# Editing a minibinder against a DUF6985 domain-containing protein from Bacillales

Target sequence: MFGHEKLLALSIDAEFEDAQIIAYKFFFRNMNELLMNAEDEILKYYLEVIEEYRERLGEKFADKMAPVISNKEELSKLIEPKRLLFPMVFDERVRQVGLLLESTWEPEHGLAVKFEDEKIVEVGYQDIVL

Starting binder sequence: QPRLRRRKTFQVTIPDPEADPDDREYRIAVYHSRDFDPDADPDAEPDPDDEPVRVLYFKGAEAAIAAIDAALAQ

Computed backbone of the complex, before any changes:
């Protein structure tokens, strides 16, 4: 993820609000740091959920889809960032951004990193940011 | 009063920060605005059959930001 060329869709929803403007400018100016921080938090998340995924996937698919890993370089092979969502503003006091990714271990519900005021607050299924 | 909202989507290639500085380039494909129902399909992506309105190239994040600003103002 960090250290490679990235192809992302940027989606800005609804009428253009100040909170969204502040967020996308901050993200562009700090892209690499934000993606590096996201990768760190995704690794923590993966290590917390990996055993449940491996059990569900079974011996045939666990090593392919949810391999045992220990570092971000190995993680980077399992995820692909796809979209930055600047959602419709519901509360002008909070700047929300969603980073949406694909993952090898959860193809159905996807993966997302939720930011509030440019700080990561949650990693989970894509529905946490939708 | 309709509940439909507009969605502006860009496809952005963000350069490898470890590449040669002279080769670091943002590619921005600008698409038409789309109406969307936030209750119906919040995660929609650009239709792969859509053609971009234009494709722009910039060196540096500030130039890319300025291009996005200009596109959103229209």
């Amino acid at each position: 993820m960090f250290g490679h060329e990235k192809l992302l869709a940027l989606s800005i929803d609804a009428e253009f609000e100040d909170a969204q403007i502040i967020a996308y400018k901050f993200f562009f100016r700090n892209m690499n740091e934000l993606l590096m921080n996201a990768e760190d938090e995704i690794l923590k998340y993966y290590l917390e959920v990996i055993e449940e995924y491996r059990e569900r996937l079974g011996e045939k698919f666990a090593d392919k889809m949810a391999p045992v890993i220990s570092n971000k370089e190995e993680l980077s092979k399992l995820i692909e960032p796809k979209r930055l969502l600047f959602p419709m503003v519901f509360d002008e006091r909070v700047r929300q951004v969603g980073l949406l990714l694909e993952s090898t271990w959860e193809p159905e519900h996807g993966l997302a990193v939720k930011f509030e005021d440019e700080k990561i607050v949650e990693v989970g299924y894509q529905d946490i940011v939708l | 009063q309709p509940r439909l909202r507009r969605r502006k989507t860009f496809q952005v290639t963000i350069p490898d920060p470890e590449a040669d500085p002279d080769d670091r380039e943002y590619r921005i494909a600008v698409y038409h605005s789309r109406d969307f129902d936030p209750d119906a399909d919040p995660d929609a992506e650009p239709d792969p059959d859509d053609e971009p309105v234009r494709v722009l190239y910039f060196k540096g994040a500030e130039a890319a930001i300025a291009a996005i600003d200009a596109a959103l103002a229209q």

Every structure and outcome below reflects a prediction of the interface, and none was measured in the lab.

## Q11Y and E62W

When Q11Y and E62W were introduced into the parent (the best design so far, here the starting binder), predicted binding declined, and both were dropped. On the binder's first strand, Q11 had grazed target L7, L8 and A9, while E62, in its helix, had formed a salt bridge with target R29. Tryptophan cannot supply that charge, but the complex could not be modelled reliably, so neither edit could be singled out.

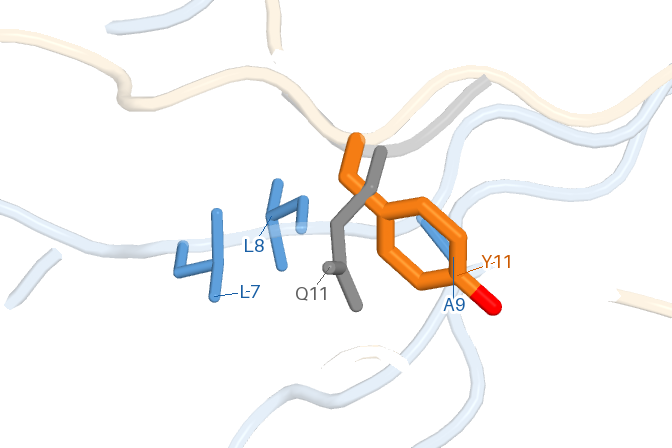
Q11Y beside target L7, L8 and A9, with the old side chain gray, the new one orange and target residues blue. Each close-up shows one of several predicted models, with close polar atoms joined by dashes; the description keeps to bonds found in a majority of the models.

## K8W and P17N

The K8W and P17N design was predicted to associate less readily than the parent and was set aside. Binder K8 had paired backbone to backbone with target I12, and P17, in the loop after the first strand, had rested against target N32. The variant's placement was too uncertain to show whether the bulky tryptophan or the more flexible loop mattered.

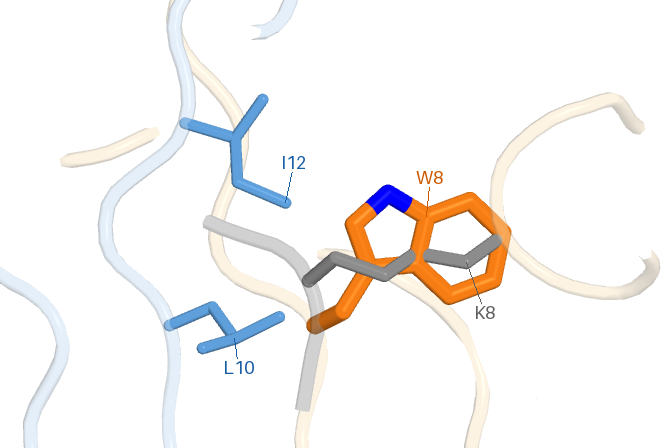
K8W with target L10 and I12.

## F10R and I14V

F10R and I14V left the binder far less able to bind in the prediction, and neither was kept. Both sat on the first strand, where F10 had covered target L10 and I14 had reached target L8 and M31. Putting a charge against one greasy patch and shortening the side chain at another could each be costly, though there was no trustworthy model of the complex to check.

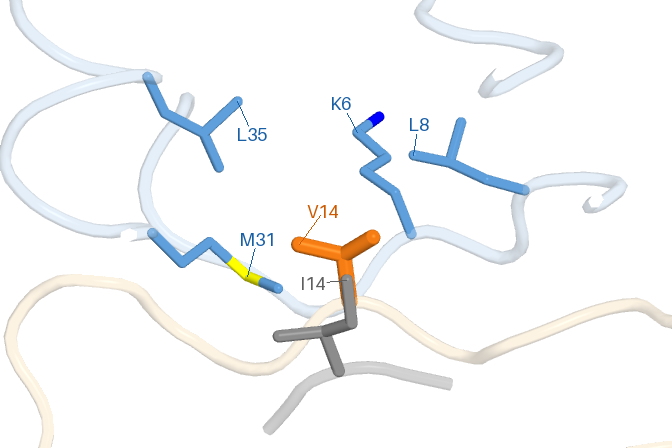
I14V with target K6, L8, M31 and L35.

## P21L and A44L

P21L and A44L seemed to help predicted binding, and this design became the parent. Both lay in binder loops. Position 21 made no consistent contact with the target before or after, and L44 kept the hydrogen bond that the A44 backbone had made to target R83. These contacts did not explain the gain.

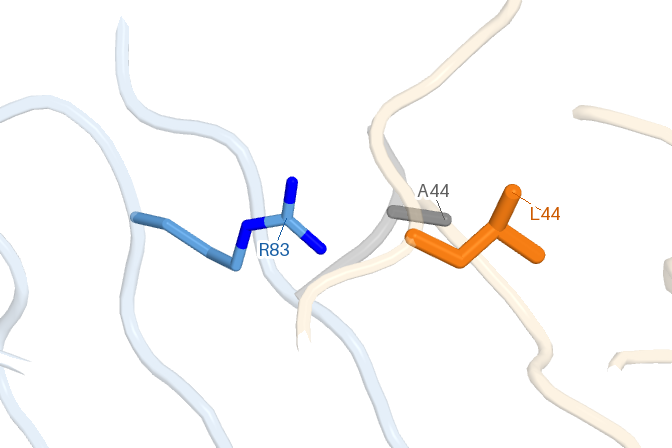
A44L with target R83.

## D69N

With D69N in the parent, modelled binding declined, so aspartate stayed. From the binder's helix, D69 had hydrogen-bonded to target Y24 and formed a salt bridge with target K25. Asparagine kept the hydrogen bond and leaned against Y24, but lost the bridge. Since the two side chains are nearly the same shape, the charge was probably what counted.

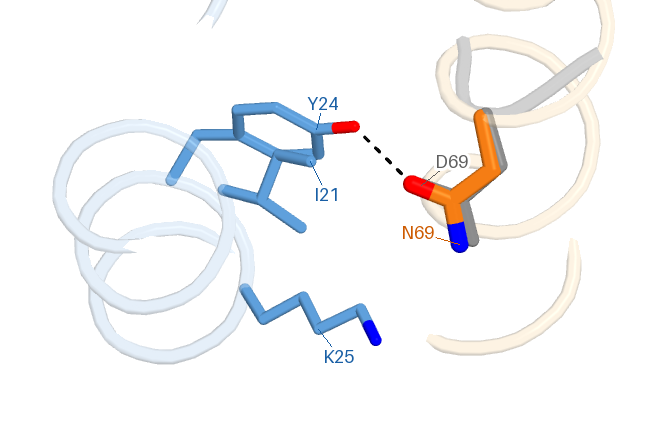
D69N with target I21, Y24 and K25.

## D16P

The D16P design was predicted to associate more readily than the parent and replaced it. Just past the binder's first strand, D16 had touched target H4, whereas proline lay against both H4 and E5. Binder R24 gained a salt bridge with that same E5 and A61 met target R29, although Y26 left target F28. Proline may have steadied the loop while removing a negative charge near the target's glutamate.

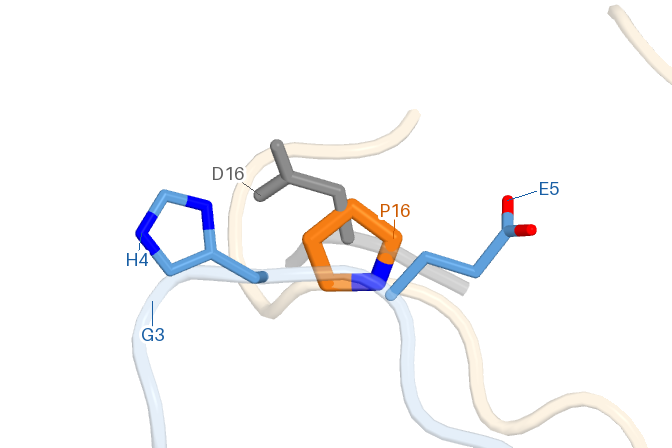
D16P with target G3, H4 and E5.

## Q11R

Q11R was predicted to leave the binder far less able to bind, and was rejected. Like the glutamine, the arginine only skimmed the target strand around L7 and L8. The larger changes lay elsewhere: binder R24 lost its bridge to target E5, and binder R5 and D43 came away from target M88 and L130. That suggested an indirect disturbance of the interface.

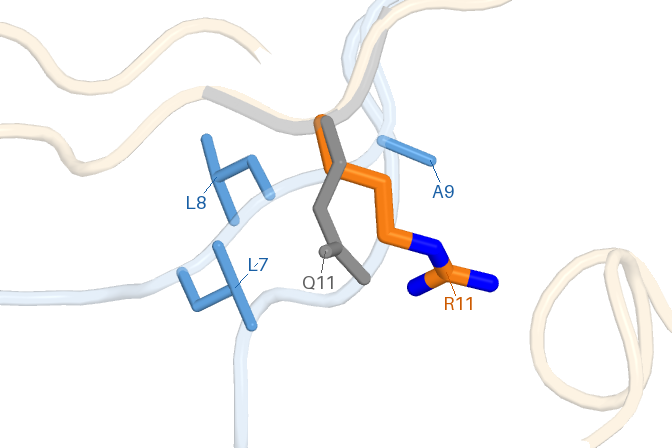
Q11R with target L7, L8 and A9.

## F36Y

F36Y seemed to do nothing for predicted binding and was not adopted. On the binder's third strand, F36 had rested against target D13. Tyrosine kept that contact and added a hydrogen bond, while binder P46 lost touch with target A9. The hydroxyl may simply have traded a bond to water for one to the aspartate.

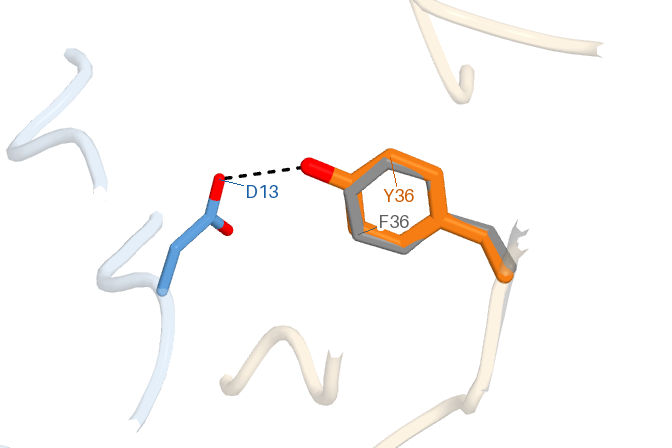
F36Y with target D13.

## Q11R, F36Y and F58L

When Q11R, F36Y and F58L went in together, predicted binding held steady and the parent stayed. Binder R11 still only brushed target L7 and L8, Y36 hydrogen-bonded to target D13, and position 58, on the fourth strand, had no lasting target contact as either residue. Binder R24 switched from target E5 to N32. The large penalty of Q11R alone was absent, for reasons the contacts did not reveal.

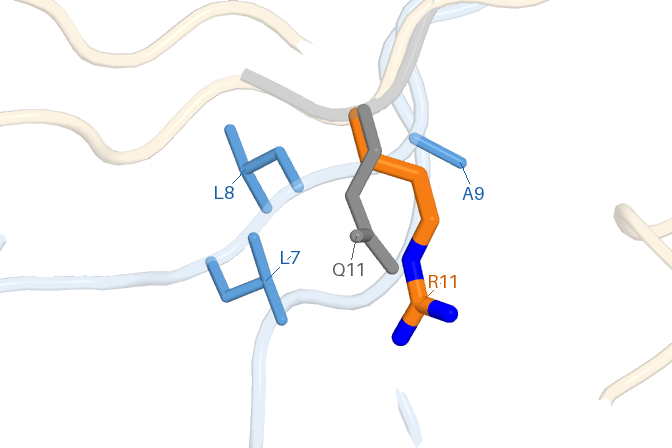
Q11R with target L7, L8 and A9.

## R6K

The R6K design was predicted to associate about as readily as the parent, which was retained. Near the start of the binder's first strand, R6 had hydrogen-bonded to target A14 through the main chain, and lysine did the same. A contact that needs only backbone atoms would be expected to tolerate one long, basic side chain in place of another.

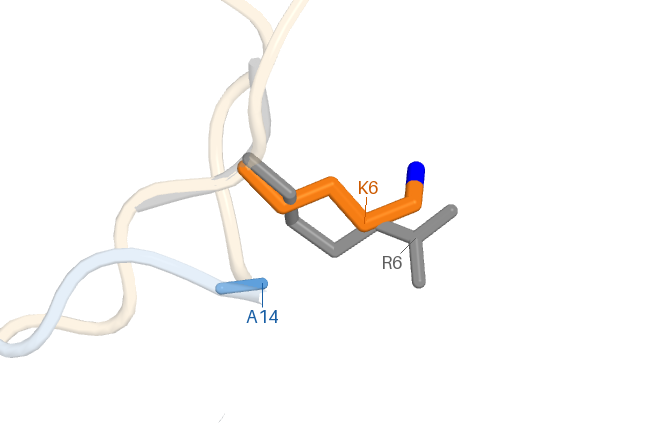
R6K with target A14.

## Q11R, P17Q and F36Y

Q11R, P17Q and F36Y left the modelled binder far less able to bind, and the set was discarded. Binder P17 had touched target G3 and made a backbone hydrogen bond to target N32; glutamine gave these up for a hydrogen bond to target E39. R11 and Y36 behaved much as before, but the binder's first strand loosened, with V12 leaving target F28 and I14 no longer lying against target K6. Q11R was a suspect, although this design did not isolate it.

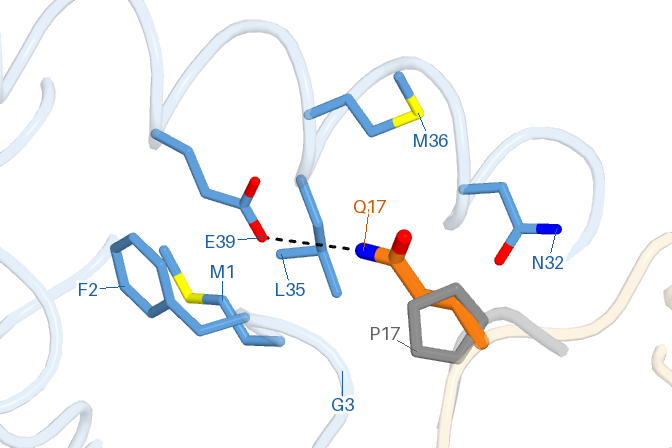
P17Q with target F2, G3, N32, M36 and E39.

## T9D, P17Q and A64L

T9D, P17Q and A64L seemed to help predicted binding, and all three passed into the new parent. This time binder Q17 kept the backbone bond to target N32, paired with the main chain of target F2, and nestled against F2, N32 and M36. On the first strand, D9 preserved threonine's hydrogen bond to target S11. In the helix, L64 offered target F28 a larger hydrophobic side chain than alanine had.

Binder F10 also reached target I12, and I68 reached target L10, although V12 and A61 left target F28. Better seating of the loop and helix was a plausible explanation, but no single edit could take the credit.

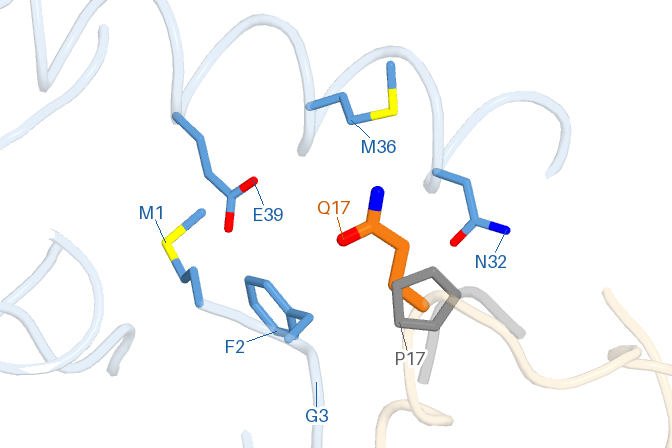
P17Q with target F2, G3, N32, M36 and E39.

## R3K, Q11R and D23T

When R3K, Q11R and D23T were introduced, predicted binding declined sharply, and none was kept. Binder loop positions 3 and 23 had no persistent target contacts before or after. In this parent Q11 lay properly against target L7, and arginine reduced that to a glancing touch. Binder F10, F36 and P42 also lost hold of target I12, D13 and L130, respectively.

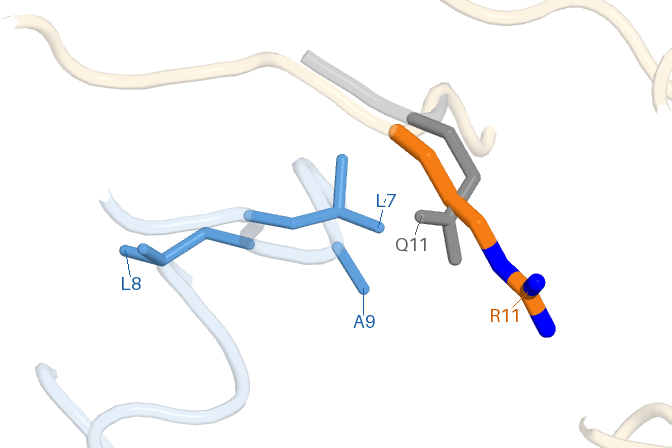
Q11R with target L7, L8 and A9.

## R7K and I14L

The R7K and I14L design was predicted to associate far less readily than the parent and was abandoned. Binder R7 had lain across target S11 and D13, forming a salt bridge with D13. Lysine lost all of this yet remained near the like charge of target R83. Binder L14 kept target L8 and M31 and the backbone bond to K6, but no longer reached target F2. Both edits looked conservative, yet each gave up a contact that probably depended on side-chain shape.

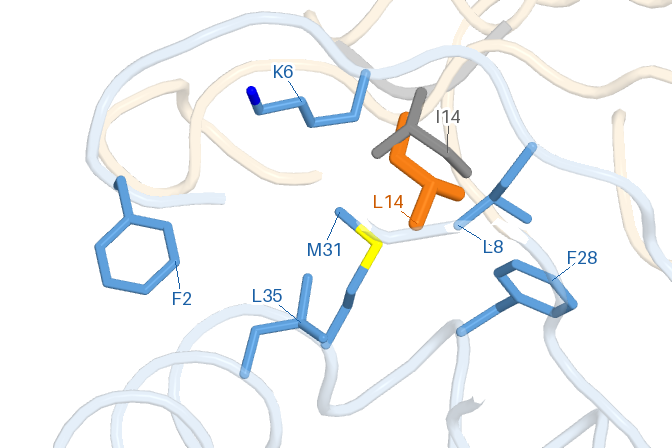
I14L with target F2, K6, L8, F28, M31 and L35.

## R7M, Q17Y and D43Y

R7M, Q17Y and D43Y were predicted to leave the binder far less able to bind, so the parent stood. Binder M7 lay against target S11, D13 and L85 but could form no salt bridge. Y17 spread toward target L35 and E39 while losing the main-chain pairing with F2. In the binder's later loop, Y43 kept its backbone bond to target R83 and added hydrogen bonds to target L101 and Q126. The broader footprint apparently did not make up for what was lost.

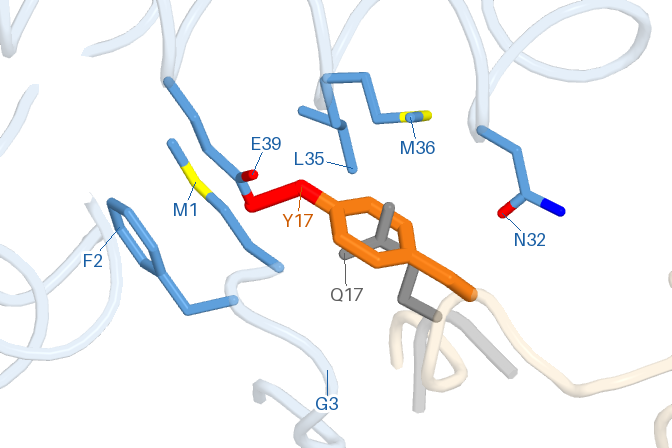
Q17Y with target F2, N32, L35, M36 and E39.

## Q11R

Q11R, tried alone on the current parent, seemed to hurt predicted binding badly and was dropped again. Arginine loosened the contact that glutamine had made with target L7. Binder F10 and F36 left target I12 and D13, and binder R27 replaced R24 as the partner of target E5. This edit was therefore enough to produce a large loss like that seen when it accompanied R3K and D23T.

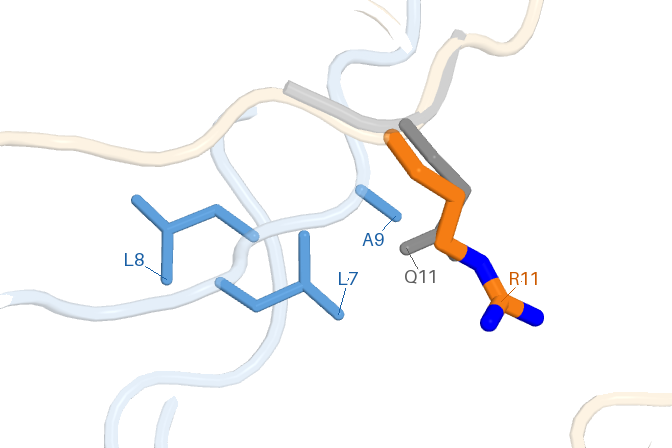
Q11R with target L7, L8 and A9.

## R6K and P42I

With R6K and P42I in the parent, modelled binding declined, and both were left out. Binder K6 again kept the backbone bond to target A14. Loop residue P42 had touched only target L130, while isoleucine also reached target R83, L85 and L100. However, binder R34 now lay close to the like charge of target R83. As R6K had been neutral in an earlier parent, P42I was the likelier cause, perhaps by letting the loop shift.

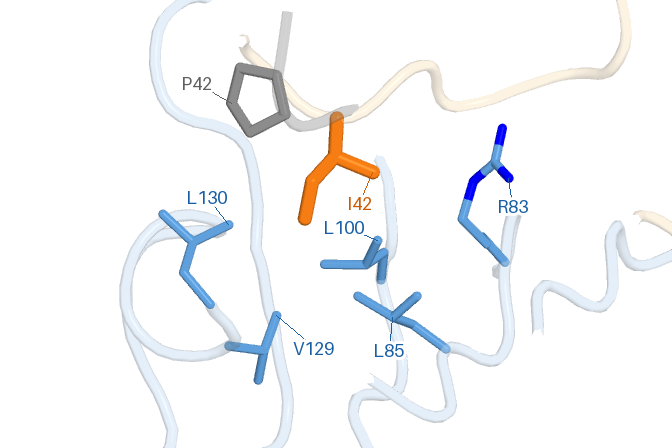
P42I with target R83, L85, L100 and L130.

## F36Y

The F36Y design, remade on the current parent, was predicted to associate just as readily and was not carried forward. Tyrosine exchanged phenylalanine's close contact with target D13 for a hydrogen bond. Binder P46 met target A9, while P42 left target L130. Once more, either aromatic ring appeared to serve.

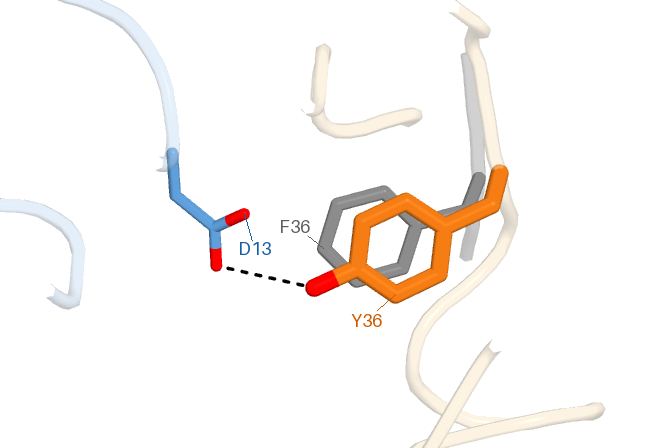
F36Y with target D13.

## K8H and P16R

K8H and P16R left the binder far less able to bind in the prediction, and neither was retained. Binder H8 kept the backbone pairing with target I12 but touched target A14 instead of F16, which lysine had reached. R16 still lay against target H4 and E5 and added a hydrogen bond to the backbone of target G3, yet binder R24 lost its bridge to E5. Losing either lysine's reach or proline's rigidity could have been responsible.

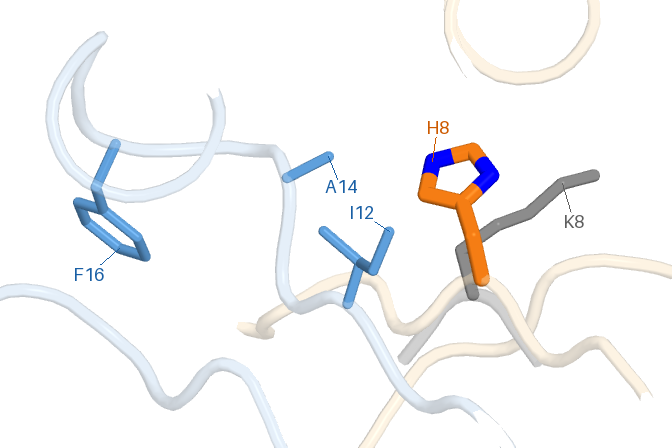
K8H with target I12, A14 and F16.

## The final design

The best design carried T9D, D16P, P17Q, P21L, A44L and A64L. It was predicted to bind far better than the starting binder, and its interface was modelled with confidence.

Final binder sequence: QPRLRRRKDFQVTIPPQEADLDDREYRIAVYHSRDFDPDADPDLEPDPDDEPVRVLYFKGAEALIAAIDAALAQ

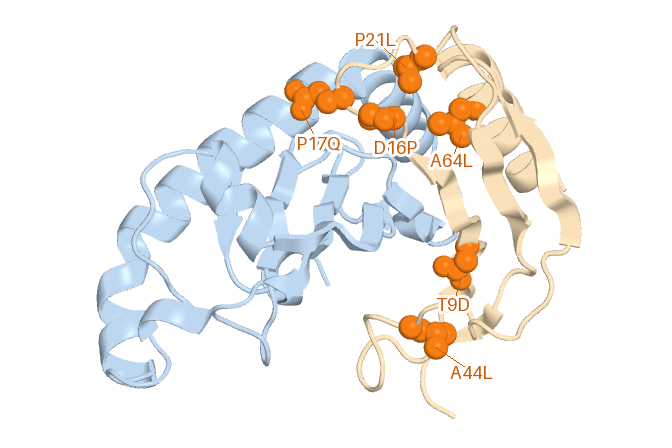
The whole final complex, with the target pale blue, the binder pale orange and side chains that differ from the start as orange spheres.

## What this target wants from a binder

The predictions favored a binder strand paired along the target's strand, with binder positions 6, 8, 10, 12 and 14 bonding through the main chain to target A14, I12, L10, L8 and K6. Hydrophobic F10, V12 and I14 covered target L10, I12, L8 and M31, and binder R7 bridged to target D13. Beyond the strand, the models preferred a rigid P16 against target H4 and E5, and the best design set Q17 between target F2 and N32.

The binder's helix supplied hydrophobic L64, I65, I68 and L72 to the target surface around F28, Y24 and F16. Acidic E62 and D69 met target R29 and K25, and the charge at 69 looked worth keeping. The binder loop from 42 to 45 held target R83 and L130.

The predictions tolerated lysine at binder position 6 and tyrosine at 36. They argued against arginine at 11, which was costly in every design but one, and against neutralizing D69. Designs that replaced binder R7, K8, F10, I14 or P42 also fared worse, though always with other edits present. Extra contacts alone were a poor guide: the models favored keeping the strand pairing, hydrophobic fit and complementary charges intact together.